# Mutating an antibody Fv against a bacterial DNA-binding protein

The target is a DNA-binding protein from Gammaproteobacteria: MNRTLLTASELANRIHFSSTYINHALKDTIFLQGQHYIRPFGGRKIFYIWEEIEKEMFKTTVRPMMAIPMAKGGICRG

Starting Fv, numbered sequentially along each chain: VH: QVQLVQSGAEVKKPGSSVKVSCKASGGSFSNSPFHWVRQAPGQGLEWIGRIFLLFGKLNYNQKFKGRATITADKSTSTAYMELSSLRSEDTAVYYCARQEPDPDYEGIYWGQGTLVTVSS VL: QIQLTQSPSSLSASVGDRVTITCSASSSVISFYWYQQKPGKAPKAWIYYASNLQSGVPSRFSGSGSGTDYTLTISSLQPEDFATYYCQQSSSGEDTFGGGTKVEIK

Structure prediction before any mutation:
């Protein structure tokens, strides 16, 4: 399993959200501990798991416009 | 500049339904959760629910589950709230509110409100 | 459903006074907001994520708190601060509002 660990700041860059929005509005509402983020060694540091964040954004049949390009060729299902 | 413009006031009979619209401009429509909130005359604010298109999430206040339907149309940048089986106690100003995650516009923005009057 | 208890329900204070409004949640909340509403107007976002001022909010306003206990403070009350202030919490499920605090200036 490939895991890309991102700080809030790095995730913010990828999805063009503020890191305060990620940490205060999305964490523990949409992004869940153990699934979308971890606290290594039980510490205070938070790392978001990009592959799980990306899966969460793909749950709908239509991807919103994002900093990360959608694949061409009609792979969206509506 | 983020702006929310709601549909006009409505007068309804008990037992009917109402659908209020909220057209958004500025920001990213799909990336922002939209909330519906109401305020009966002389009363406080009451949360109805939220739609967040980016993650395909819908949440309702349990009080309104079964009567409230929140939808959004990203092609027109418009959110909707429909309330069915109206009662006189549903008389209120209905607000949409939008939480903007973009660092350039971050904050919460409210529509002007839509008065819905339910009378026999 | 997390209940929010705002205190006091109303207050009167003089221009220049320090005003403190509290909001207590029945259990820990994930994010927390304050709104200002003047009579006949839509609410305005005032403070988001407990302590961040919305653009255009005067620096005499501040917010603090975590877990269950949250505070809005006006360091030096001004005549334009006459309004009702509402707290709001967000969690993984339902959001709720406090009952409001009406601030009147003597």
């Amino acid at each position: 399993m490939n895991r890309t660990l991102l700080t809030a700041s790095e995730l913010a860059n990828r999805i063009h959200f503020s890191s305060t929005y990620i940490n205060h509005a999305l964490k523990d509402t949409i992004f869940l501990q153990g699934q979308h983020y971890i606290r290594p060694f039980g510490g205070r540091k938070i790392f978001y798991i990009w592959e799980e964040i990306e899966k969460e954004m793909f749950k709908t049949t239509v991807r919103p416009m994002m900093a990360i390009p959608m694949a061409k060729g009609g792979i969206c299902r509506g | 500049q983020v702006q929310l413009v709601q549909s006009g006031a409505e007068v309804k009979k008990p037992g009917s339904s109402v659908k209020v619209s909220c057209k958004a401009s500025g920001g990213s429509f799909s990336n922002s959760p939209f909330h519906w909130v109401r305020q009966a005359p002389g009363q406080g604010l009451e949360w109805i629910g939220r739609i967040f298109l980016l993650f395909g999430k819908l949440n309702y206040n349990q009080k309104f589950k079964g009567r409230a339907t929140i939808t959004a149309d990203k092609s027109t940048s418009t959110a909707y709230m429909e309330l069915s089986s109206l009662r006189s106690e549903d008389t209120a100003v209905y607000y949409c509110a939008r939480q903007e995650p973009d660092p350039d516009y971050e904050g919460i923005y409210w529509g002007q409100g839509t008065l819905v009057t339910v009378s026999s | 459903q997390i209940q929010l208890t705002q205190s006091p329900s109303s207050l009167s204070a003089s221009v220049g006074d320090r005003v403190t409004i509290t909001c207590s949640a029945s259990s820990s909340v994930i994010s927390f907001y304050w709104y200002q509403q003047k009579p006949g107007k839509a609410p305005k976002a005032w403070i988001y994520y407990a302590s961040n001022l919305q653009s255009g909010v005067p620096s005499r306003f501040s917010g603090s708190g975590s877990g269950t206990d949250y505070t809005l403070t006006i360091s030096s009350l001004q005549p334009e601060d006459f309004a009702t202030y509402y707290c709001q919490q967000s969690s993984s499920g339902e959001d709720t509002f406090g009952g409001g605090t009406k601030v009147e200036i003597k």

All structures and binding effects here are computed rather than measured.

Mutant 1. The predicted effect of heavy-chain D102K with light-chain I30R and Y33P is much weaker binding. Originally, light-chain I30 rests against target D28 and T29, while heavy-chain D102 and light-chain Y33 only graze target H16 and A25, respectively. The mutant cannot be placed reliably, so no single mutation can be blamed.

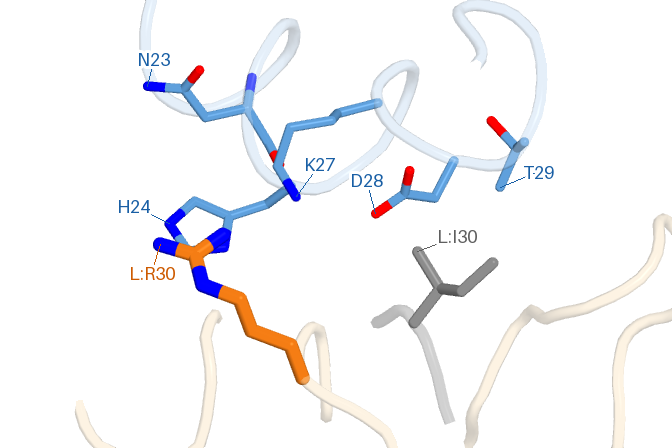
Light-chain I30R overlaid on the earlier pose near target H24, D28 and T29, with the old side chain gray, the new one orange and target residues blue. Only one of the repeated predictions is pictured each time, with dashes for its possible hydrogen bonds; the text counts only contacts that most of the models share.

Mutant 2. With heavy-chain D102S and light-chain S92G, predicted binding improves, and both are kept. The new serine brushes target F17 as well as H16, while the glycine loosens a contact with target T29. The pose shifts, and these marginal contacts do not explain the gain.

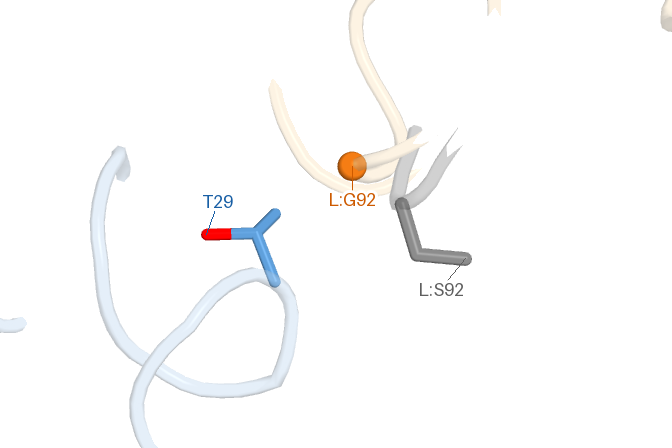
Light-chain S92G beside target T29, with the earlier binder overlaid on the new pose.

Mutant 3. Applied to the best design so far, heavy-chain Q99F and P101L strongly disfavor modelled binding. Both original residues lie against target Y21, and the proline also meets target F17 and shares a backbone hydrogen bond with S18. No dependable pose emerges; losing the proline's rigidity may unsettle CDR-H3.

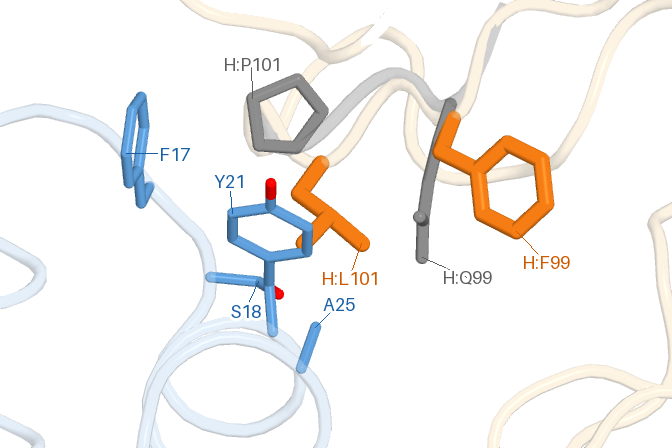
Heavy-chain Q99F and P101L overlaid on the earlier pose near target F17, S18 and Y21.

Mutant 4. Introducing heavy-chain F52Y is predicted to raise binding, and the mutation is carried forward. The phenylalanine contacts target L26 and I30, whereas the tyrosine, in a shifted pose, retains only I30. The contacts do not reveal why the added hydroxyl helps.

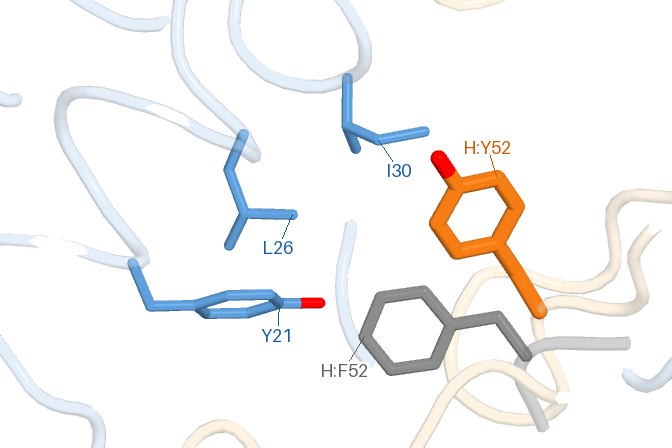
Heavy-chain F52Y with target Y21, L26 and I30.

Mutant 5. The computed effect of heavy-chain F55Y and K57F is a large loss of binding. Heavy-chain F55 sits in a mostly nonpolar patch of target L26, I30, F31, E56 and M57, and heavy-chain K57 leans on target I30. A hydroxyl may be costly to bury here, but the mutant has no trustworthy pose and either mutation could be responsible.

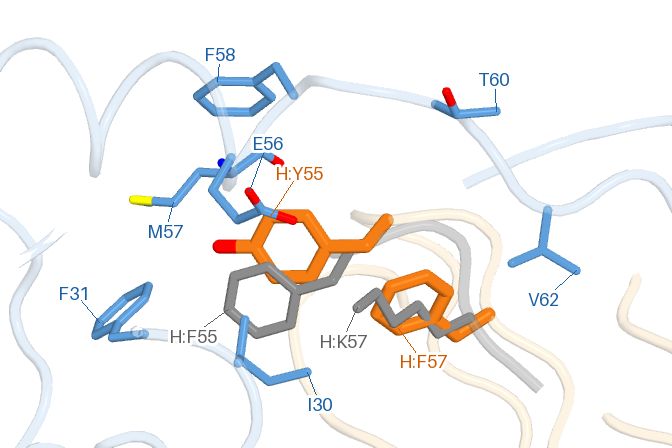
Heavy-chain F55Y and K57F overlaid on the earlier pose near target I30, F31, E56 and M57.

Mutant 6. With heavy-chain L53D and L54I, predicted binding weakens sharply. Neither residue at position 53 makes a lasting target contact. At position 54, leucine fits against target F17 and M57, whereas isoleucine only skims target E56, M57 and K59 in an altered pose. The lost hydrophobic packing probably contributes.

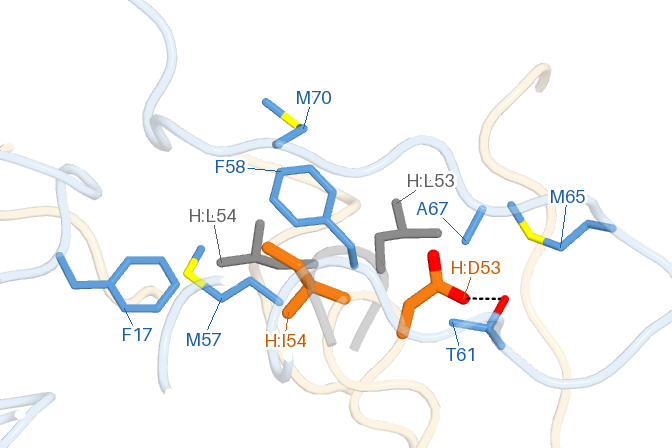
Heavy-chain L53D and L54I with target F17, M57 and F58.

Mutant 7. Applied to the best design so far, heavy-chain S102L strongly disfavors predicted binding. The serine lightly touches target H16, F17 and S18, and the leucine only H16. As the pose moves, heavy-chain K57 and E106 gain hydrogen bonds to the target backbone, but heavy-chain L54 loses target M57. A bulky nonpolar residue here may disturb packing elsewhere.

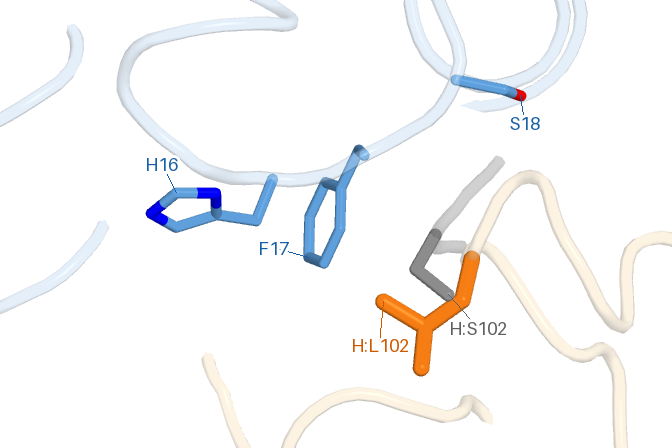
Heavy-chain S102L with target H16, F17 and S18.

Mutant 8. Introducing heavy-chain G56V and Q99Y with light-chain Y49I is expected to leave binding about the same, and none is kept. The valine packs more closely against target T60, and the new tyrosine preserves contact with target Y21. Light-chain I49 holds target T20 and H24 but gives up Y21 and A25, while heavy-chain E106 loses its hydrogen bond to target T20. Gains and losses may cancel.

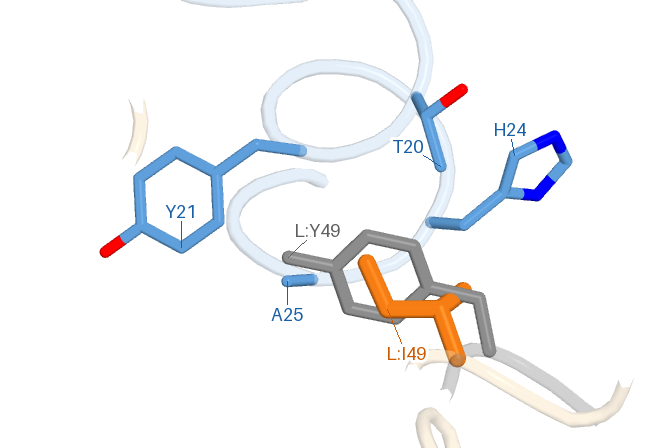
Light-chain Y49I with target T20, Y21, H24 and A25.

Mutant 9. The predicted effect of heavy-chain Q99V and P101W with light-chain G92H is greatly reduced binding, with no reliable pose. The glycine only grazes target T29. As in mutant 3, the heavy-chain pair covering target Y21 is replaced, which suggests that it matters, though neither residue is tested alone.

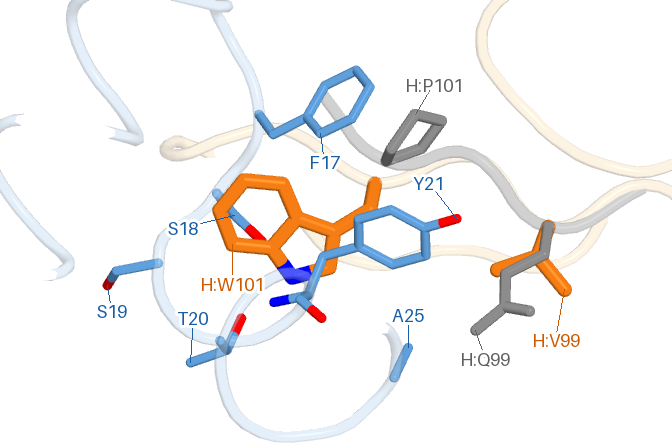
Heavy-chain Q99V and P101W overlaid on the earlier pose near target F17, S18 and Y21.

Mutant 10. With heavy-chain D104E and Y105L and light-chain N52T, modelled binding improves, and all three are kept. The glutamate retains the aspartate's hydrogen bond to target H16 and adds packing against it, plausibly through its extra methylene. The other two positions make no steady target contact before or after, but the pose shifts, so the credit cannot be assigned.

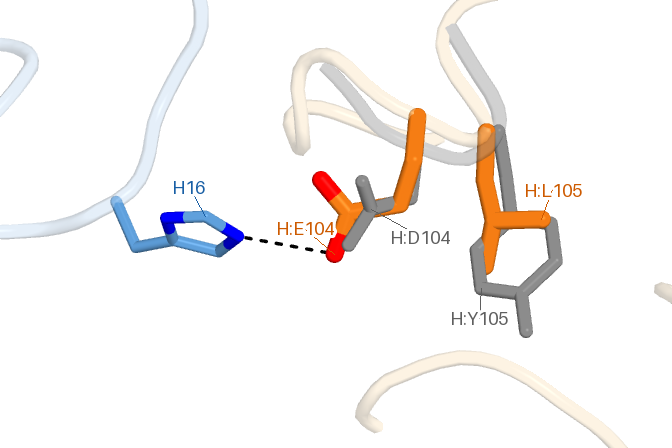
Heavy-chain D104E and Y105L with target H16.

Mutant 11. Applied to the best design so far, heavy-chain L53N and F55R disfavor predicted binding. Position 53 still lacks a steady contact. The arginine forms a salt bridge with target E56 and hydrogen-bonds to its backbone, but abandons target L26, I30, F31 and M57. Heavy-chain L54 also loses target F17. The charge pair apparently cannot repay the lost packing.

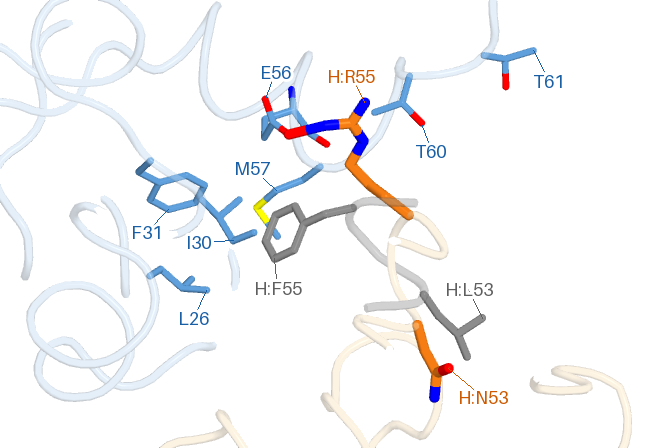
Heavy-chain L53N and F55R with target L26, I30, F31, E56 and M57.

Mutant 12. Introducing light-chain I30G is predicted to lower binding. The isoleucine lies against target D28 and T29, while glycine makes no lasting contact and the pose changes. Even this polar target loop seems to offer a useful surface for a nonpolar side chain.

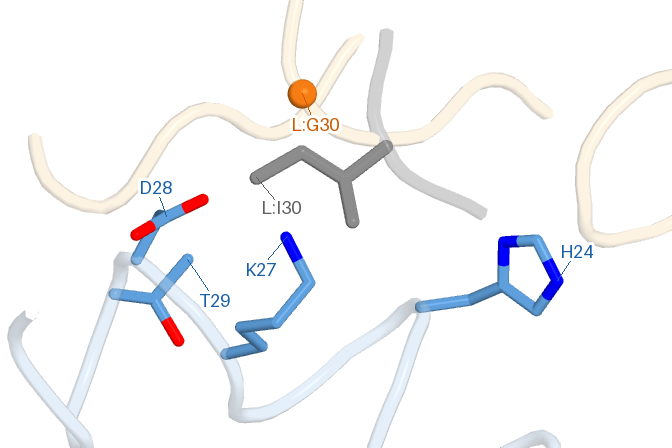
Light-chain I30G with target H24, K27, D28 and T29.

Mutant 13. The computed effect of heavy-chain F55W with light-chain I30R and Y49Q is far weaker binding. Three packing sites change together: the target's nonpolar patch, its D28 and T29, and its helical face of T20, Y21, H24 and A25. Without a credible pose, their contributions cannot be separated.

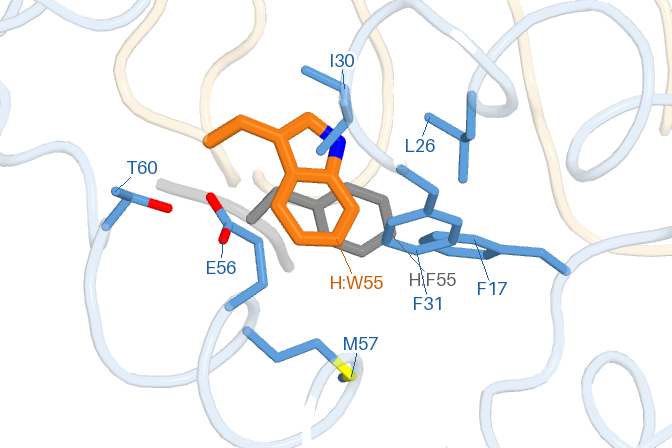
Heavy-chain F55W overlaid on the earlier pose near target L26, I30, F31 and M57.

Mutant 14. With heavy-chain F55W alone, predicted binding weakens. Tryptophan reaches the same target residues as phenylalanine, but the pose shifts. Heavy-chain L58 gains target M70, while heavy-chain L54 loses target M57 and light-chain S31 loses its hydrogen bond to the backbone of target H24. The larger ring seems to fit at the expense of other contacts. The steeper fall in mutant 13 suggests that its light-chain mutations add harm.

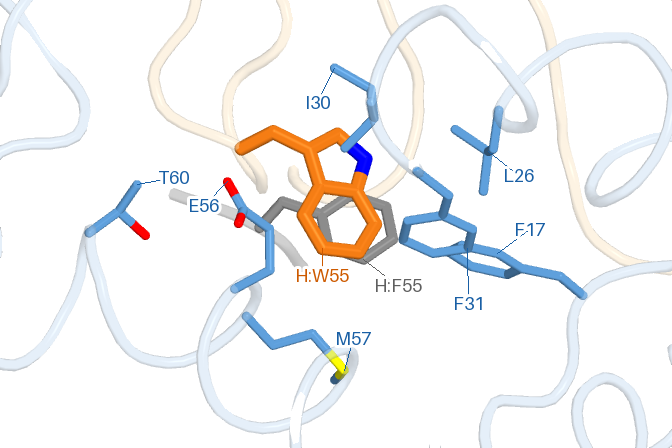
Heavy-chain F55W with target L26, I30, F31 and M57.

Mutant 15. Applied to the best design so far, heavy-chain K57W and light-chain S91Y strongly disfavor modelled binding. The tryptophan adds target T29 to the lysine's contact with I30, and the tyrosine brushes target D28 as well as T29. The pose moves, but these added contacts do not account for the loss.

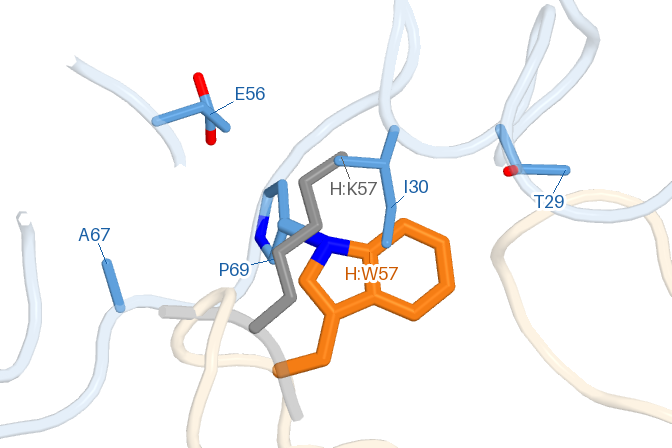
Heavy-chain K57W with target T29, I30 and E56.

Mutant 16. Introducing heavy-chain L54I alone is expected to leave binding roughly intact, and the leucine stays. Isoleucine keeps target M57 while losing F17. This tolerance points to heavy-chain L53D, or the combination, as the problem in mutant 6, although the background has since changed.

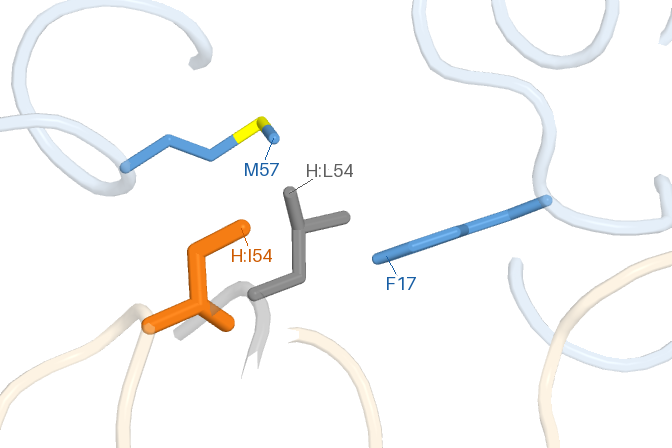
Heavy-chain L54I with target F17 and M57.

Mutant 17. The predicted effect of heavy-chain L54E is a steep drop in binding. Glutamate keeps target F17 and hydrogen-bonds to target Y21, but loses M57; heavy-chain P33 also gains contact with target Y21. Comparison with isoleucine suggests that contact with target M57 matters more than F17, that burying a charge here is costly, or both.

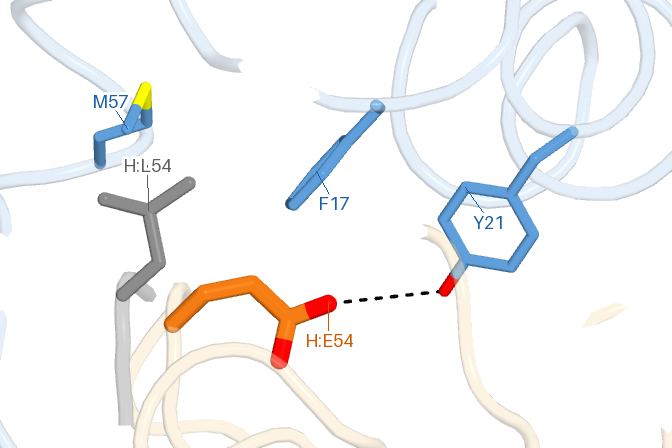
Heavy-chain L54E with target F17, Y21 and M57.

The best design overall is mutant 10, which is predicted to bind far better than the starting Fv and has a confidently modelled interface. It carries heavy-chain F52Y, D102S, D104E and Y105L, and light-chain N52T and S92G.

Final sequence: VH: QVQLVQSGAEVKKPGSSVKVSCKASGGSFSNSPFHWVRQAPGQGLEWIGRIYLLFGKLNYNQKFKGRATITADKSTSTAYMELSSLRSEDTAVYYCARQEPSPELEGIYWGQGTLVTVSS VL: QIQLTQSPSSLSASVGDRVTITCSASSSVISFYWYQQKPGKAPKAWIYYASTLQSGVPSRFSGSGSGTDYTLTISSLQPEDFATYYCQQSSGGEDTFGGGTKVEIK

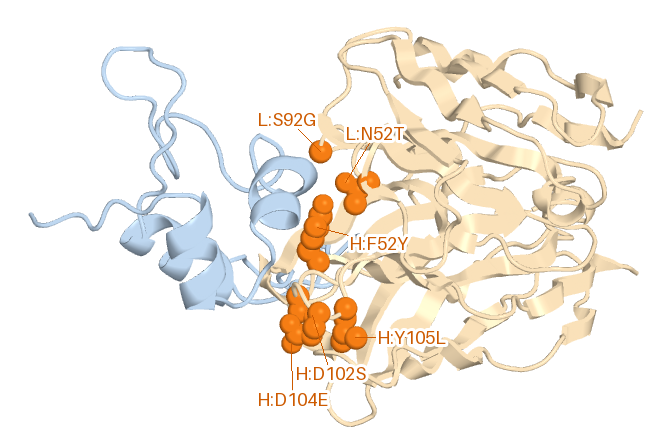
The final complex, with the target pale blue, the binder pale orange and side chains that differ from the start as orange spheres.

Against this target, the predictions favor a hydrophobic CDR-H2: heavy-chain F55 in the nonpolar patch, leucine or isoleucine at heavy-chain 54 against target M57, and heavy-chain Y52 against target I30. In CDR-H3, they favor a small polar residue at heavy-chain 102, retention of heavy-chain P101 over target F17 and Y21, and heavy-chain E104 and E106 as hydrogen-bond partners for target H16, S18 and T20, although only position 102 is tested alone. Light-chain I30 supplies useful packing against target D28 and T29, and light-chain Y49 covers the nearby helix, though it can be replaced in one combination.

The predictions disfavor a negative charge at heavy-chain 54, a larger ring or probably a more polar side chain at heavy-chain 55, leucine at heavy-chain 102, glycine at light-chain 30, and replacing heavy-chain Q99 and P101 together. New hydrogen bonds and salt bridges do not improve predicted binding in these mutants when they come at the cost of CDR-H2 packing.